The target was a plasmid stabilization protein from the Nitrospinae/Tectomicrobia group, and the binder was a nanobody, numbered here sequentially along its chain.

Target sequence: MIPVIFHQDAEAELKEAIAYYERQRAGLGISFQTEVEEAVQLIQQNPRRFPRHHEFGLRGYQTKRFPYTIFYLELDEAAWIVAVAHQRRRPGYWAHRISM

Starting nanobody: QVQLQESGGGLVQPGGSLRLSCAASGLTSSIIATGWFRQAPGKEREFVAMIISGTGYTDYADSVKGRFTISRDNGKNTVYLQMDSLKPEDTAVYYCAAKTIERGRILTGNPGYSWGQGTQVTVSS

A model of the two together, with the target as the first chain:
């Protein structure tokens, strides 16, 4: 299994989303966190598991119960989580995280 | 951690072509994107082209679109910049740069940058 590494802003987005859902209902943030952790395990098993999206061609996992997409880049020896993106945010708002 | 070596610079006439190479060594698996920048005397370093690892997505500065092509040979850890239809304005030192993952904590990593030493390109009659 390869390591999965979060960009610092992706980690912040994850933490903010967990806190937001937990404020809406006790246990909901934990449910979001659990779905994300399961997706990370799937990426670790096979980093090419999820399809590419048009935005820079990154791979993305769309959460089942929540309106989020986890964008990541498969690298030779790691997966780089670029964004934990709410689907209503401007597409590609995170582009500066991977561009030069 | 990542070392970059440029090659392929030189003197060429207007309208000519050159191919620059950027060979990466060290922790090359940490490379997110590789690109080229250039700096003419007395000017700021400016973006030329980049290629994203894994996806192969490329981007170019407006001033070089249609004339320059960036590509990657994954088997050699080498990125190329094919420069066609060269103009005197393209005269500069060309630098290879890599955007890399630098681990900060167990689960996070921030982008870091590595730079080559530069290779001179001179376009002159």
């Amino acid at each position: 299994m390869i390591p999965v590494i979060f960009h610092q802003d992706a980690e912040a987005e994850l933490k903010e989303a967990i806190a937001y859902y937990e404020r809406q209902r006790a246990g909901l943030g934990i449910s979001f966190q659990t779905e994300v952790e399961e997706a990370v395990q799937l990426i670790q098993q096979n980093p090419r598991r999820f399809p590419r999206h048009h935005e820079f061609g990154l791979r993305g996992y769309q959460t089942k119960r929540f309106p989020y997409t986890i964008f990541y880049l498969e690298l030779d020896e790691a997966a780089w989580i670029v964004a934990v993106a709410h689907q209503r945010r401007r597409p590609g708002y995170w582009a500066h995280r991977i561009s030069m | 951690q990542v070392q970059l070596q440029e090659s392929g610079g030189g003197l060429v006439q207007p309208g000519g072509s050159l191919r620059l190479s950027c060979a990466a060594s060290g922790l090359t698996s940490s490379i997110i994107a590789t690109g080229w920048f250039r700096q003419a005397p007395g000017k700021e370093r400016e973006f030329v082209a980049m290629i994203i690892s894994g996806t192969g997505y490329t981007d170019y500065a407006d001033s070089v679109k249609g004339r320059f092509t960036i590509s990657r040979d994954n088997g050699k850890n080498t990125v190329y910049l094919q420069m066609d239809s060269l103009k005197p304005e393209d005269t500069a030192v060309y630098y290879c740069a890599a955007k890399t993952i630098e681990r900060g904590r167990i689960l996070t990593g921030n982008p870091g940058y590595s730079w080559g030493q530069g290779t001179q390109v001179t376009v002159s009659s």

The target's site comprised strands (V4 to H7, L73 to L75, W80), helical residues including Q8, E11 and H96 to I98, and loop residues including R52, F56, G57, E77, S99 and M100. All structures and effects on binding were computed, not measured. Each mutant was made from the baseline, the best design up to that point.

The first mutant combined S29->V, A33->Y and N110->Q, which made the predicted interaction weaker than the baseline's. The original residues had met target E77, M100 and Q8, respectively. The mutant could not be placed reliably on the target. Tyrosine may have crowded M100, but no change was tested alone.

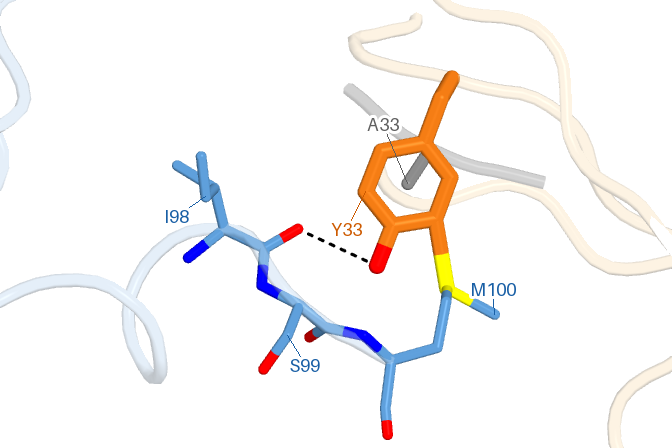
A33->Y is shown near target I98, S99 and M100, with the old side chain gray, the new one orange and target residues blue. Only one of the repeated predictions is pictured each time, with dashes for its possible hydrogen bonds; some don't hold up in repeat predictions, and the text doesn't count them.

The predicted affinity of the mutant with T55->H, L107->H and G109->R came out ahead. In CDR2, T55 had rested against target G57 and L58. The larger histidine reached target R52, G57, L73 and E74, with hydrogen bonds involving backbone atoms to all but L73. In CDR3, positions 107 and 109 lost their backbone bonds to target F6. The richer CDR2 contacts may have outweighed that loss, and all three changes entered the baseline.

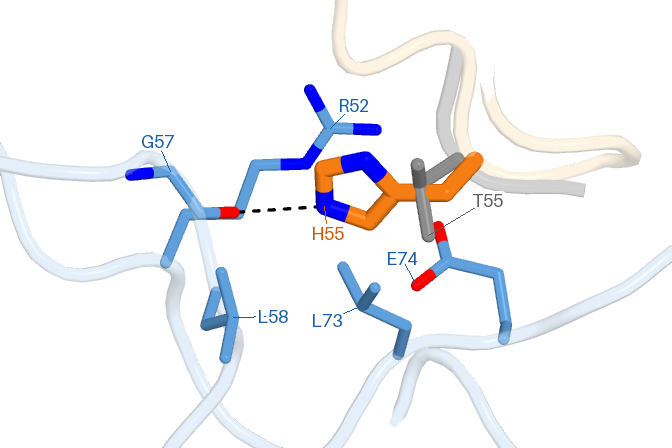
T55->H is shown with target R52, G57, L58, L73 and E74, the old binder laid onto the new pose.

S53->G, G54->S and R109->Y together left the binder probably binding less tightly. Binder S53 and R109 had only grazed the target, while G54 had made a backbone hydrogen bond to target D76. No dependable pose emerged. Moving the glycine may have disturbed the CDR2 turn, though the tyrosine could also have been responsible.

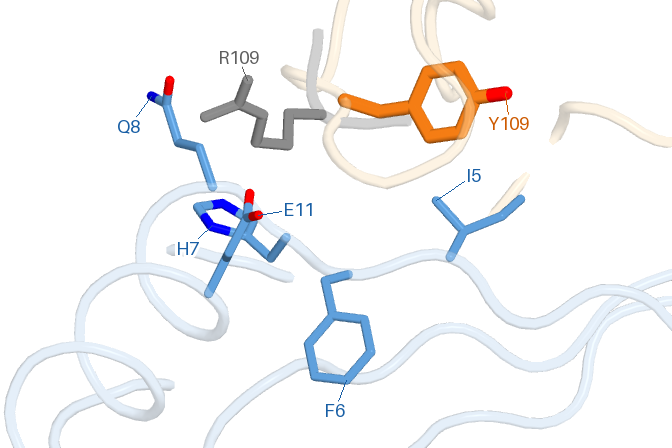
R109->Y is shown near target I5, F6, H7, Q8 and E11.

With I52->V alone, affinity was predicted to fall sharply. This CDR2 isoleucine had lain against target L73, and the valine mutant had no reliable pose. Valine is one carbon shorter and may have reached less well in this setting, but that hardly explained so large a drop.

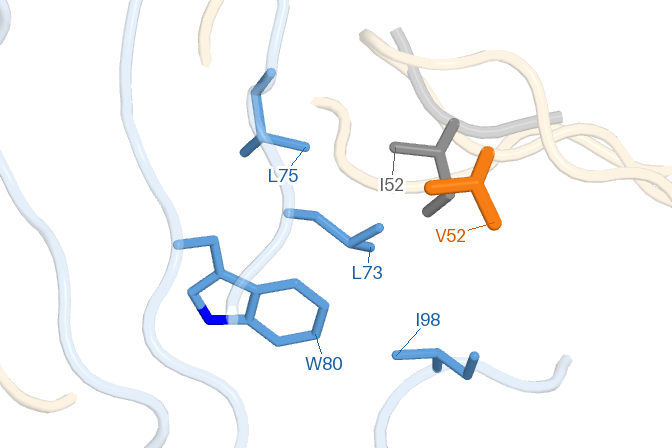
I52->V is shown near target L73, L75, W80 and I98.

The Y113->D mutant was indistinguishable from the baseline in predicted binding and was not kept. The CDR3 tyrosine had touched target M100, whereas aspartate found no lasting partner. Binder F47 also left M100, while I106 gained contact with target I5 and W80, perhaps in compensation.

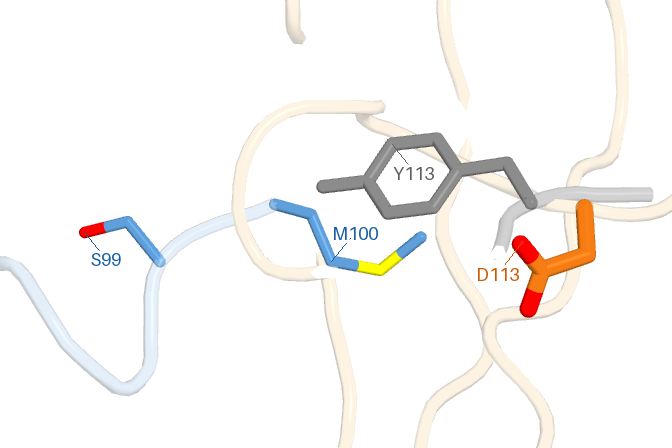
Y113->D is shown near target S99 and M100.

For predicted binding, S53->H was harmful. Serine and histidine alike only brushed target E74, L75 and D76 from CDR2, so the contacts did not explain the decline.

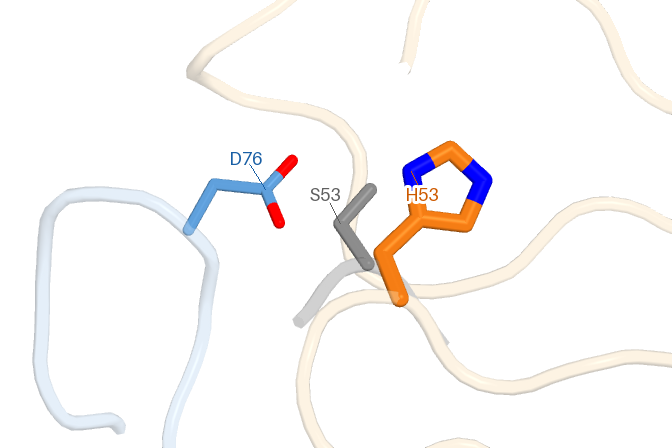
S53->H is shown beside target D76.

Relative to the baseline, S29->K, M50->F and Y57->W weakened the modelled interaction. Lysine made fuller contact with the oppositely charged target E77, and phenylalanine retained methionine's partners, target S99 and M100. Tryptophan, however, kept target I98 while losing F56. Binder F47 also left target M100, and H55 lost its bond to target R52. The two bulkier residues may have shifted CDR2.

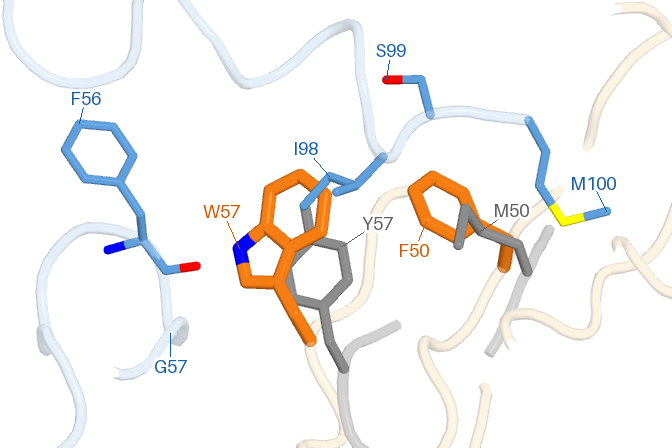
M50->F and Y57->W are shown with target F56, G57, I98, S99 and M100.

The H107->I mutant came out behind in predicted affinity. Histidine had skimmed target F6, while isoleucine lay against Q8 and E11, and binder T108 gained backbone bonds to target F6 and Q8. Elsewhere, binder F47 lost target M100 and H55 lost its bond to target R52. Local gains had apparently not paid for distant losses.

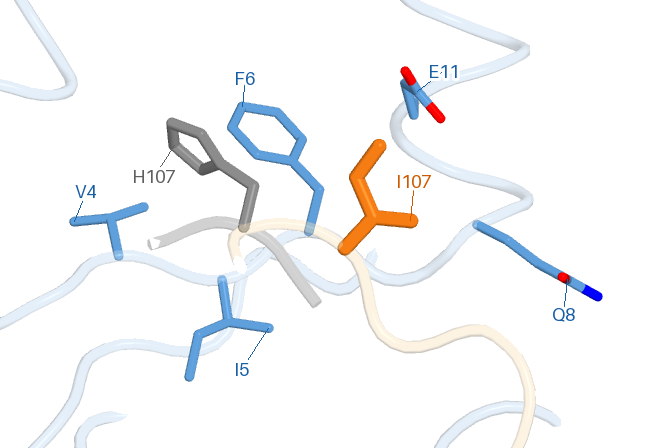
H107->I is shown with target V4, I5, F6, Q8 and E11.

I52->V, H55->S and I106->P together left the binder probably binding more tightly. Valine touched target I98 as well as L73. Serine gave up histidine's broad network, keeping target G57 and bonding to the backbone of F56. Proline abandoned isoleucine's contact with target V4, while binder K99 regained a bond to the backbone of target H96 and I101 gained W80.

All three changes joined the baseline. Since I52->V alone had fared badly, its effect seemed to depend on its companions, perhaps because the smaller serine let CDR2 settle differently.

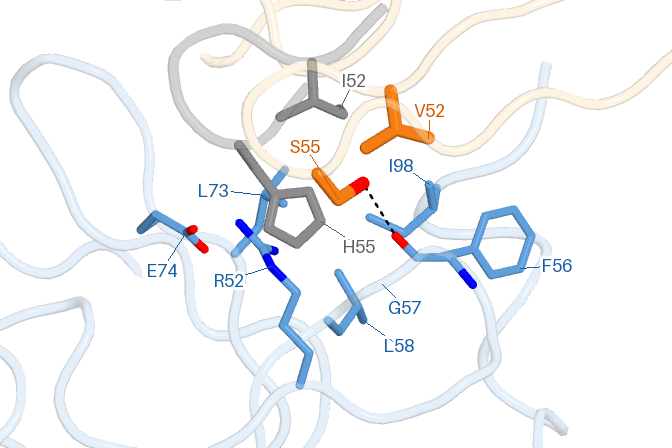
H55->S and I52->V are shown with target R52, F56, G57, L58, L73, E74 and I98.

With I32->V, A33->P and V52->I, affinity was expected to fall. In CDR1, valine added target L75 to W80, and proline added I98 to M100. Isoleucine at 52 kept the same partners, but binder K99 lost its packing against target M100. That loss, or proline's constraint on the backbone, may have offset the added contacts.

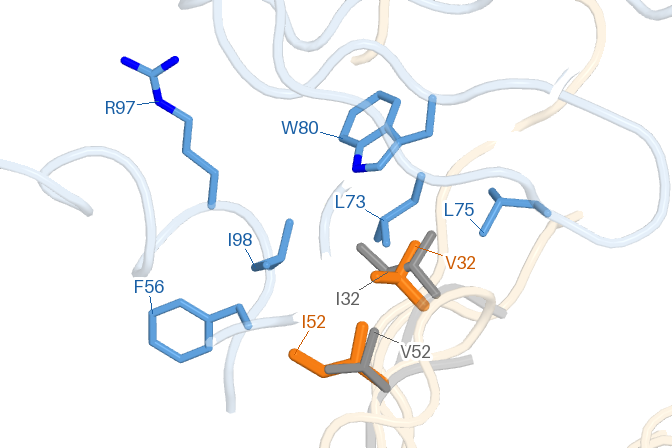
I32->V and V52->I are shown with target F56, L73, L75, W80, R97 and I98.

The mutant with I32->Q, S55->D and T108->Y was far inferior in predicted binding and had no trustworthy pose. I32 had met target W80, S55 had bonded to the backbone of F56, and T108 had bonded to E11. A polar amide beside tryptophan, a charge near a backbone carbonyl and a bulky ring replacing threonine were all plausible liabilities.

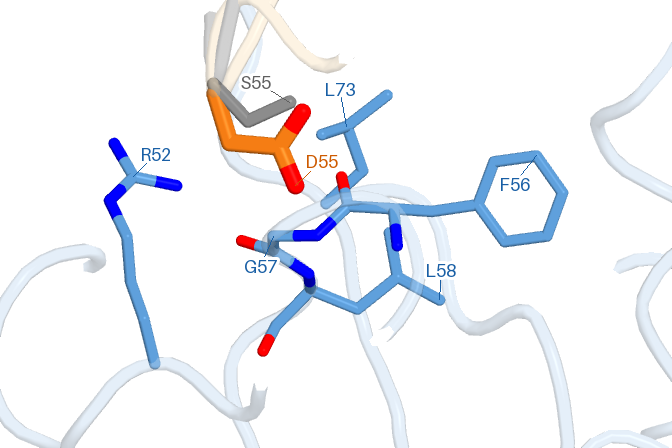
S55->D is shown near target R52, F56, G57, L58 and L73, the mutant laid onto the earlier design's pose.

N110->L was essentially inconsequential for predicted binding and was not adopted. Leucine kept the CDR3 asparagine's packing against target Q8 but could not supply its hydrogen bond. Binder R109 formed a backbone bond to Q8, possibly making up the difference.

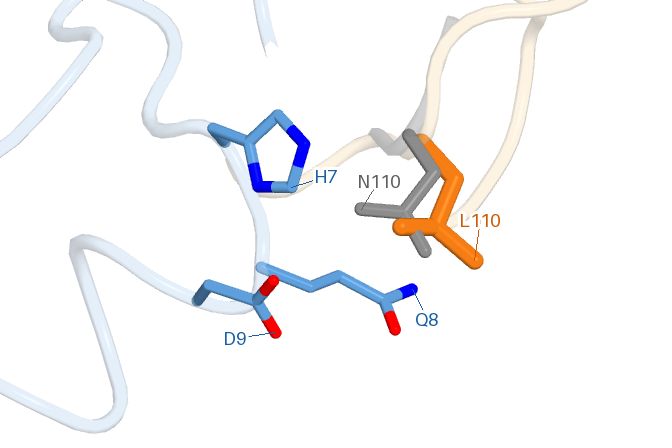
N110->L is shown with target H7, Q8 and D9.

V52->S made the predicted interaction much weaker, with no reliable placement on the target. Valine had lain against target L73 and I98. A small hydroxyl side chain was probably a poor partner for these two hydrophobic residues.

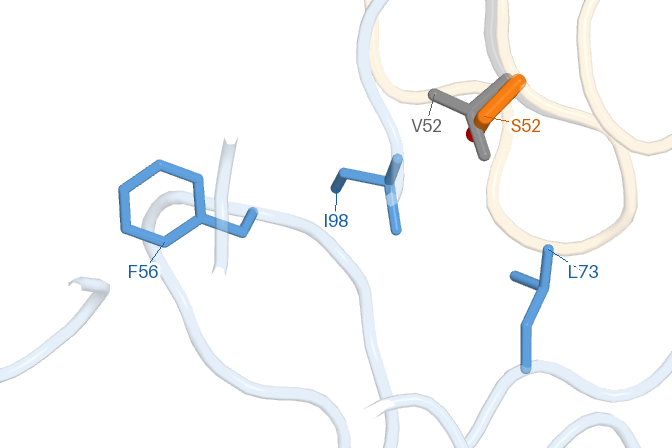
V52->S is shown near target F56, L73 and I98.

The computed affinity of the M50->P mutant came out behind. Methionine had reached from CDR2 to target S99 and M100, whereas proline scarcely met M100. Binder V52 lost target I98, S55 lost its bond to F56, and K99 lost M100. Proline is short and lacks a backbone NH, so it may have distorted the strand supporting this region.

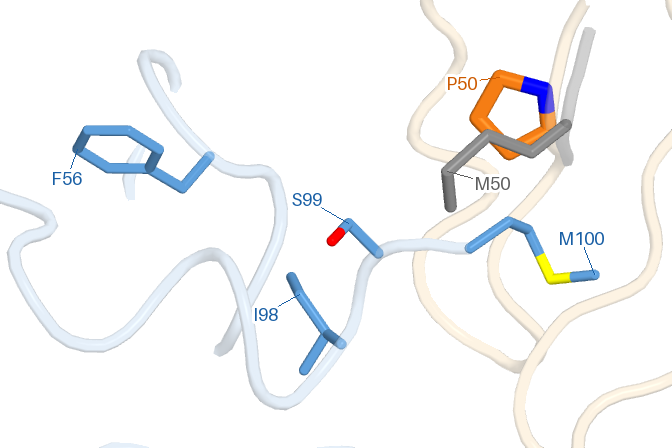
M50->P is shown with target F56, I98, S99 and M100.

S29->F, G35->Y and S53->V probably loosened binding. Phenylalanine forfeited serine's hydrogen bond to target E77, and position 53 remained peripheral. Where glycine had grazed target M100, tyrosine bonded to the backbone of I98. However, binder A33 and M50 both lost M100, and K99 lost its bond to target H96. The ring may have taken space that the target's tail needed.

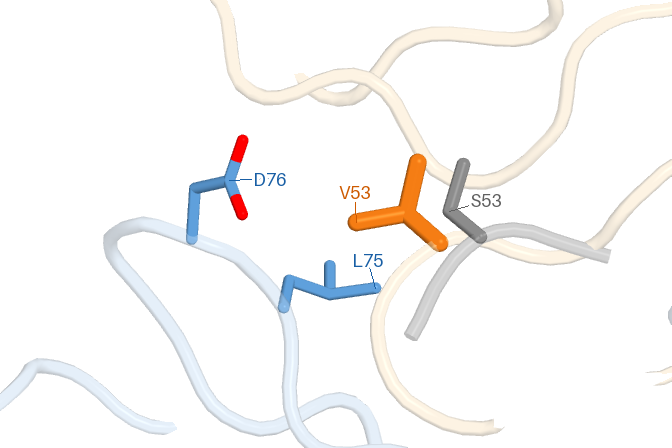
S53->V is shown near target L75 and D76.

With S53->M, K99->T and T108->M, affinity was predicted to drop steeply, and no credible pose was found. Binder K99 had bonded to the backbone of target H96, R97 and S99 while lying against I98 and M100. Threonine has neither that reach nor a charged amine to offer carbonyls. Methionine at 108 also removed the hydroxyl available to target E11, while S53 had made little contact. The lysine was a likely cause, though not an isolated one.

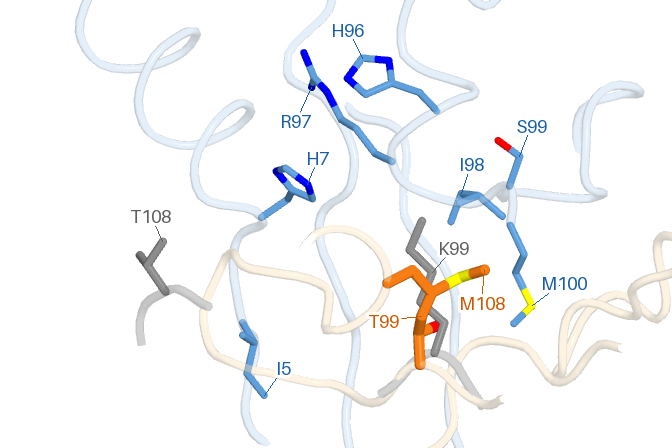
T108->M and K99->T are shown with target I5, H7 and H96 to M100, the mutant laid onto the earlier design's pose.

The mutant with S55->R, R103->E and T108->S was far inferior in modelled binding and could not be positioned reliably. Arginine put a long, positive side chain where serine had fitted against target F56 and G57. Glutamate reversed a charge that had skirted target E77, and serine lacked the methyl group of a threonine that had touched target Q8. Any of these could have contributed.

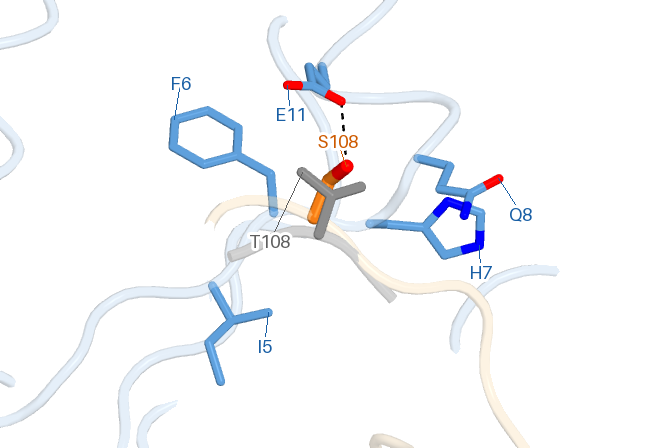
T108->S is shown near target I5, F6, H7, Q8 and E11.

For predicted binding, E102->G was highly beneficial, and it entered the baseline. Neither residue held a steady target contact. Binder R109, however, gained a backbone bond to target Q8 and packing against W80. Glycine's flexibility, or the removal of a charge, may have let CDR3 fit the target's strand better. The gain came despite binder R105 approaching the like-charged target K15 and V52 losing target I98.

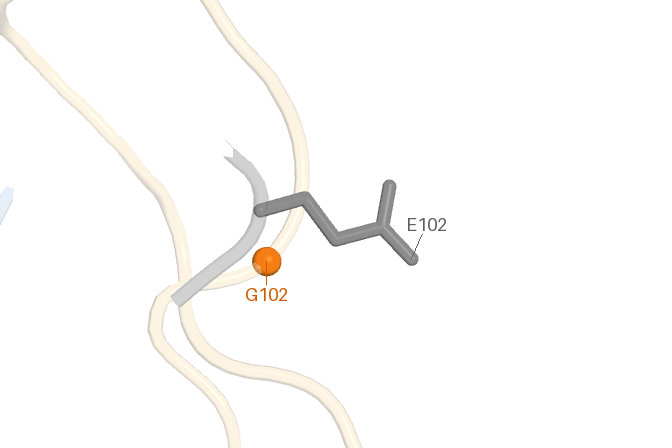
E102->G is shown, with no target residue close enough to be drawn.

Relative to that baseline, P111->W made the predicted interaction much weaker. Both residues lay against target H7 and W80, but binder H107 lost its backbone bond to target F6, and S55 lost its bond to F56. The large indole may have displaced a loop that the compact, rigid proline had held in position.

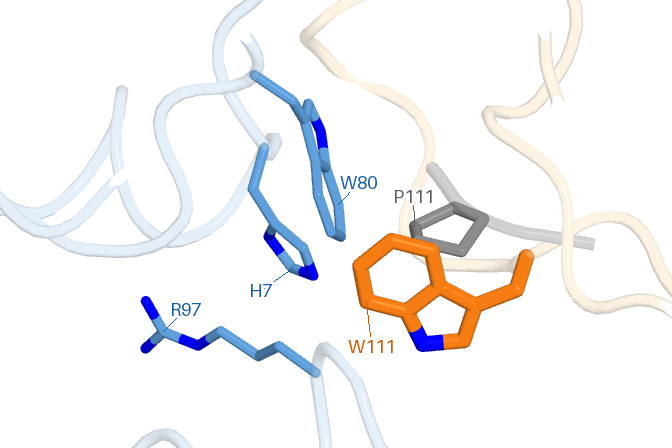
P111->W is shown with target H7, W80 and R97.

The best design therefore differed from the start by I52->V, T55->S, E102->G, I106->P, L107->H and G109->R. Its predicted binding was far better than the start's, and its interface was modelled with confidence.

Final nanobody: QVQLQESGGGLVQPGGSLRLSCAASGLTSSIIATGWFRQAPGKEREFVAMIVSGSGYTDYADSVKGRFTISRDNGKNTVYLQMDSLKPEDTAVYYCAAKTIGRGRPHTRNPGYSWGQGTQVTVSS

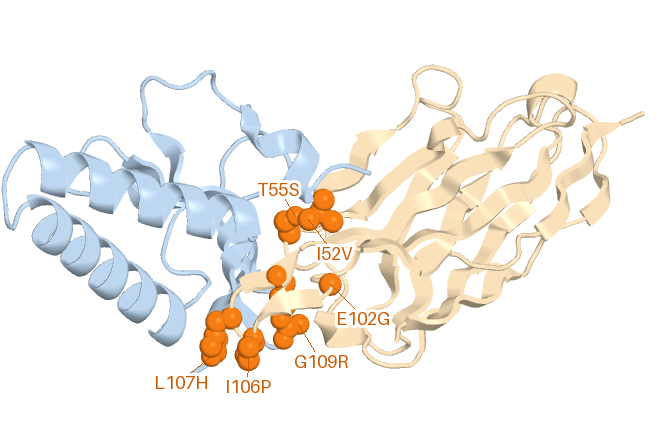
The final complex is shown with the target pale blue, the binder pale orange and the side chains that differ from the start as orange spheres.

The predictions favored a CDR3 that paired its backbone, through binder H107 and R109, with target F6 and Q8. Glycine was preferred at 102 and compact proline at 111, and T108 offered a hydroxyl to target E11. They also favored a hold on the target's tail, with the long, positive K99 bonding to backbone atoms and A33, F37 and M50 surrounding target M100. Aliphatic residues at binder 32, 52 and 101 covered target L73, L75 and W80, while small hydroxyl side chains at 29 and 55 met target E77 and the backbone of F56.

Binder positions 110 and 113 each tolerated a substitution. The predictions disfavored serine at 52, proline at 50, histidine at 53, isoleucine at 107 and tryptophan at 111. Less certainly, they argued against bulk at 33 or 35, charge at 55, and replacing K99 or T108, all of which were tried only in combinations.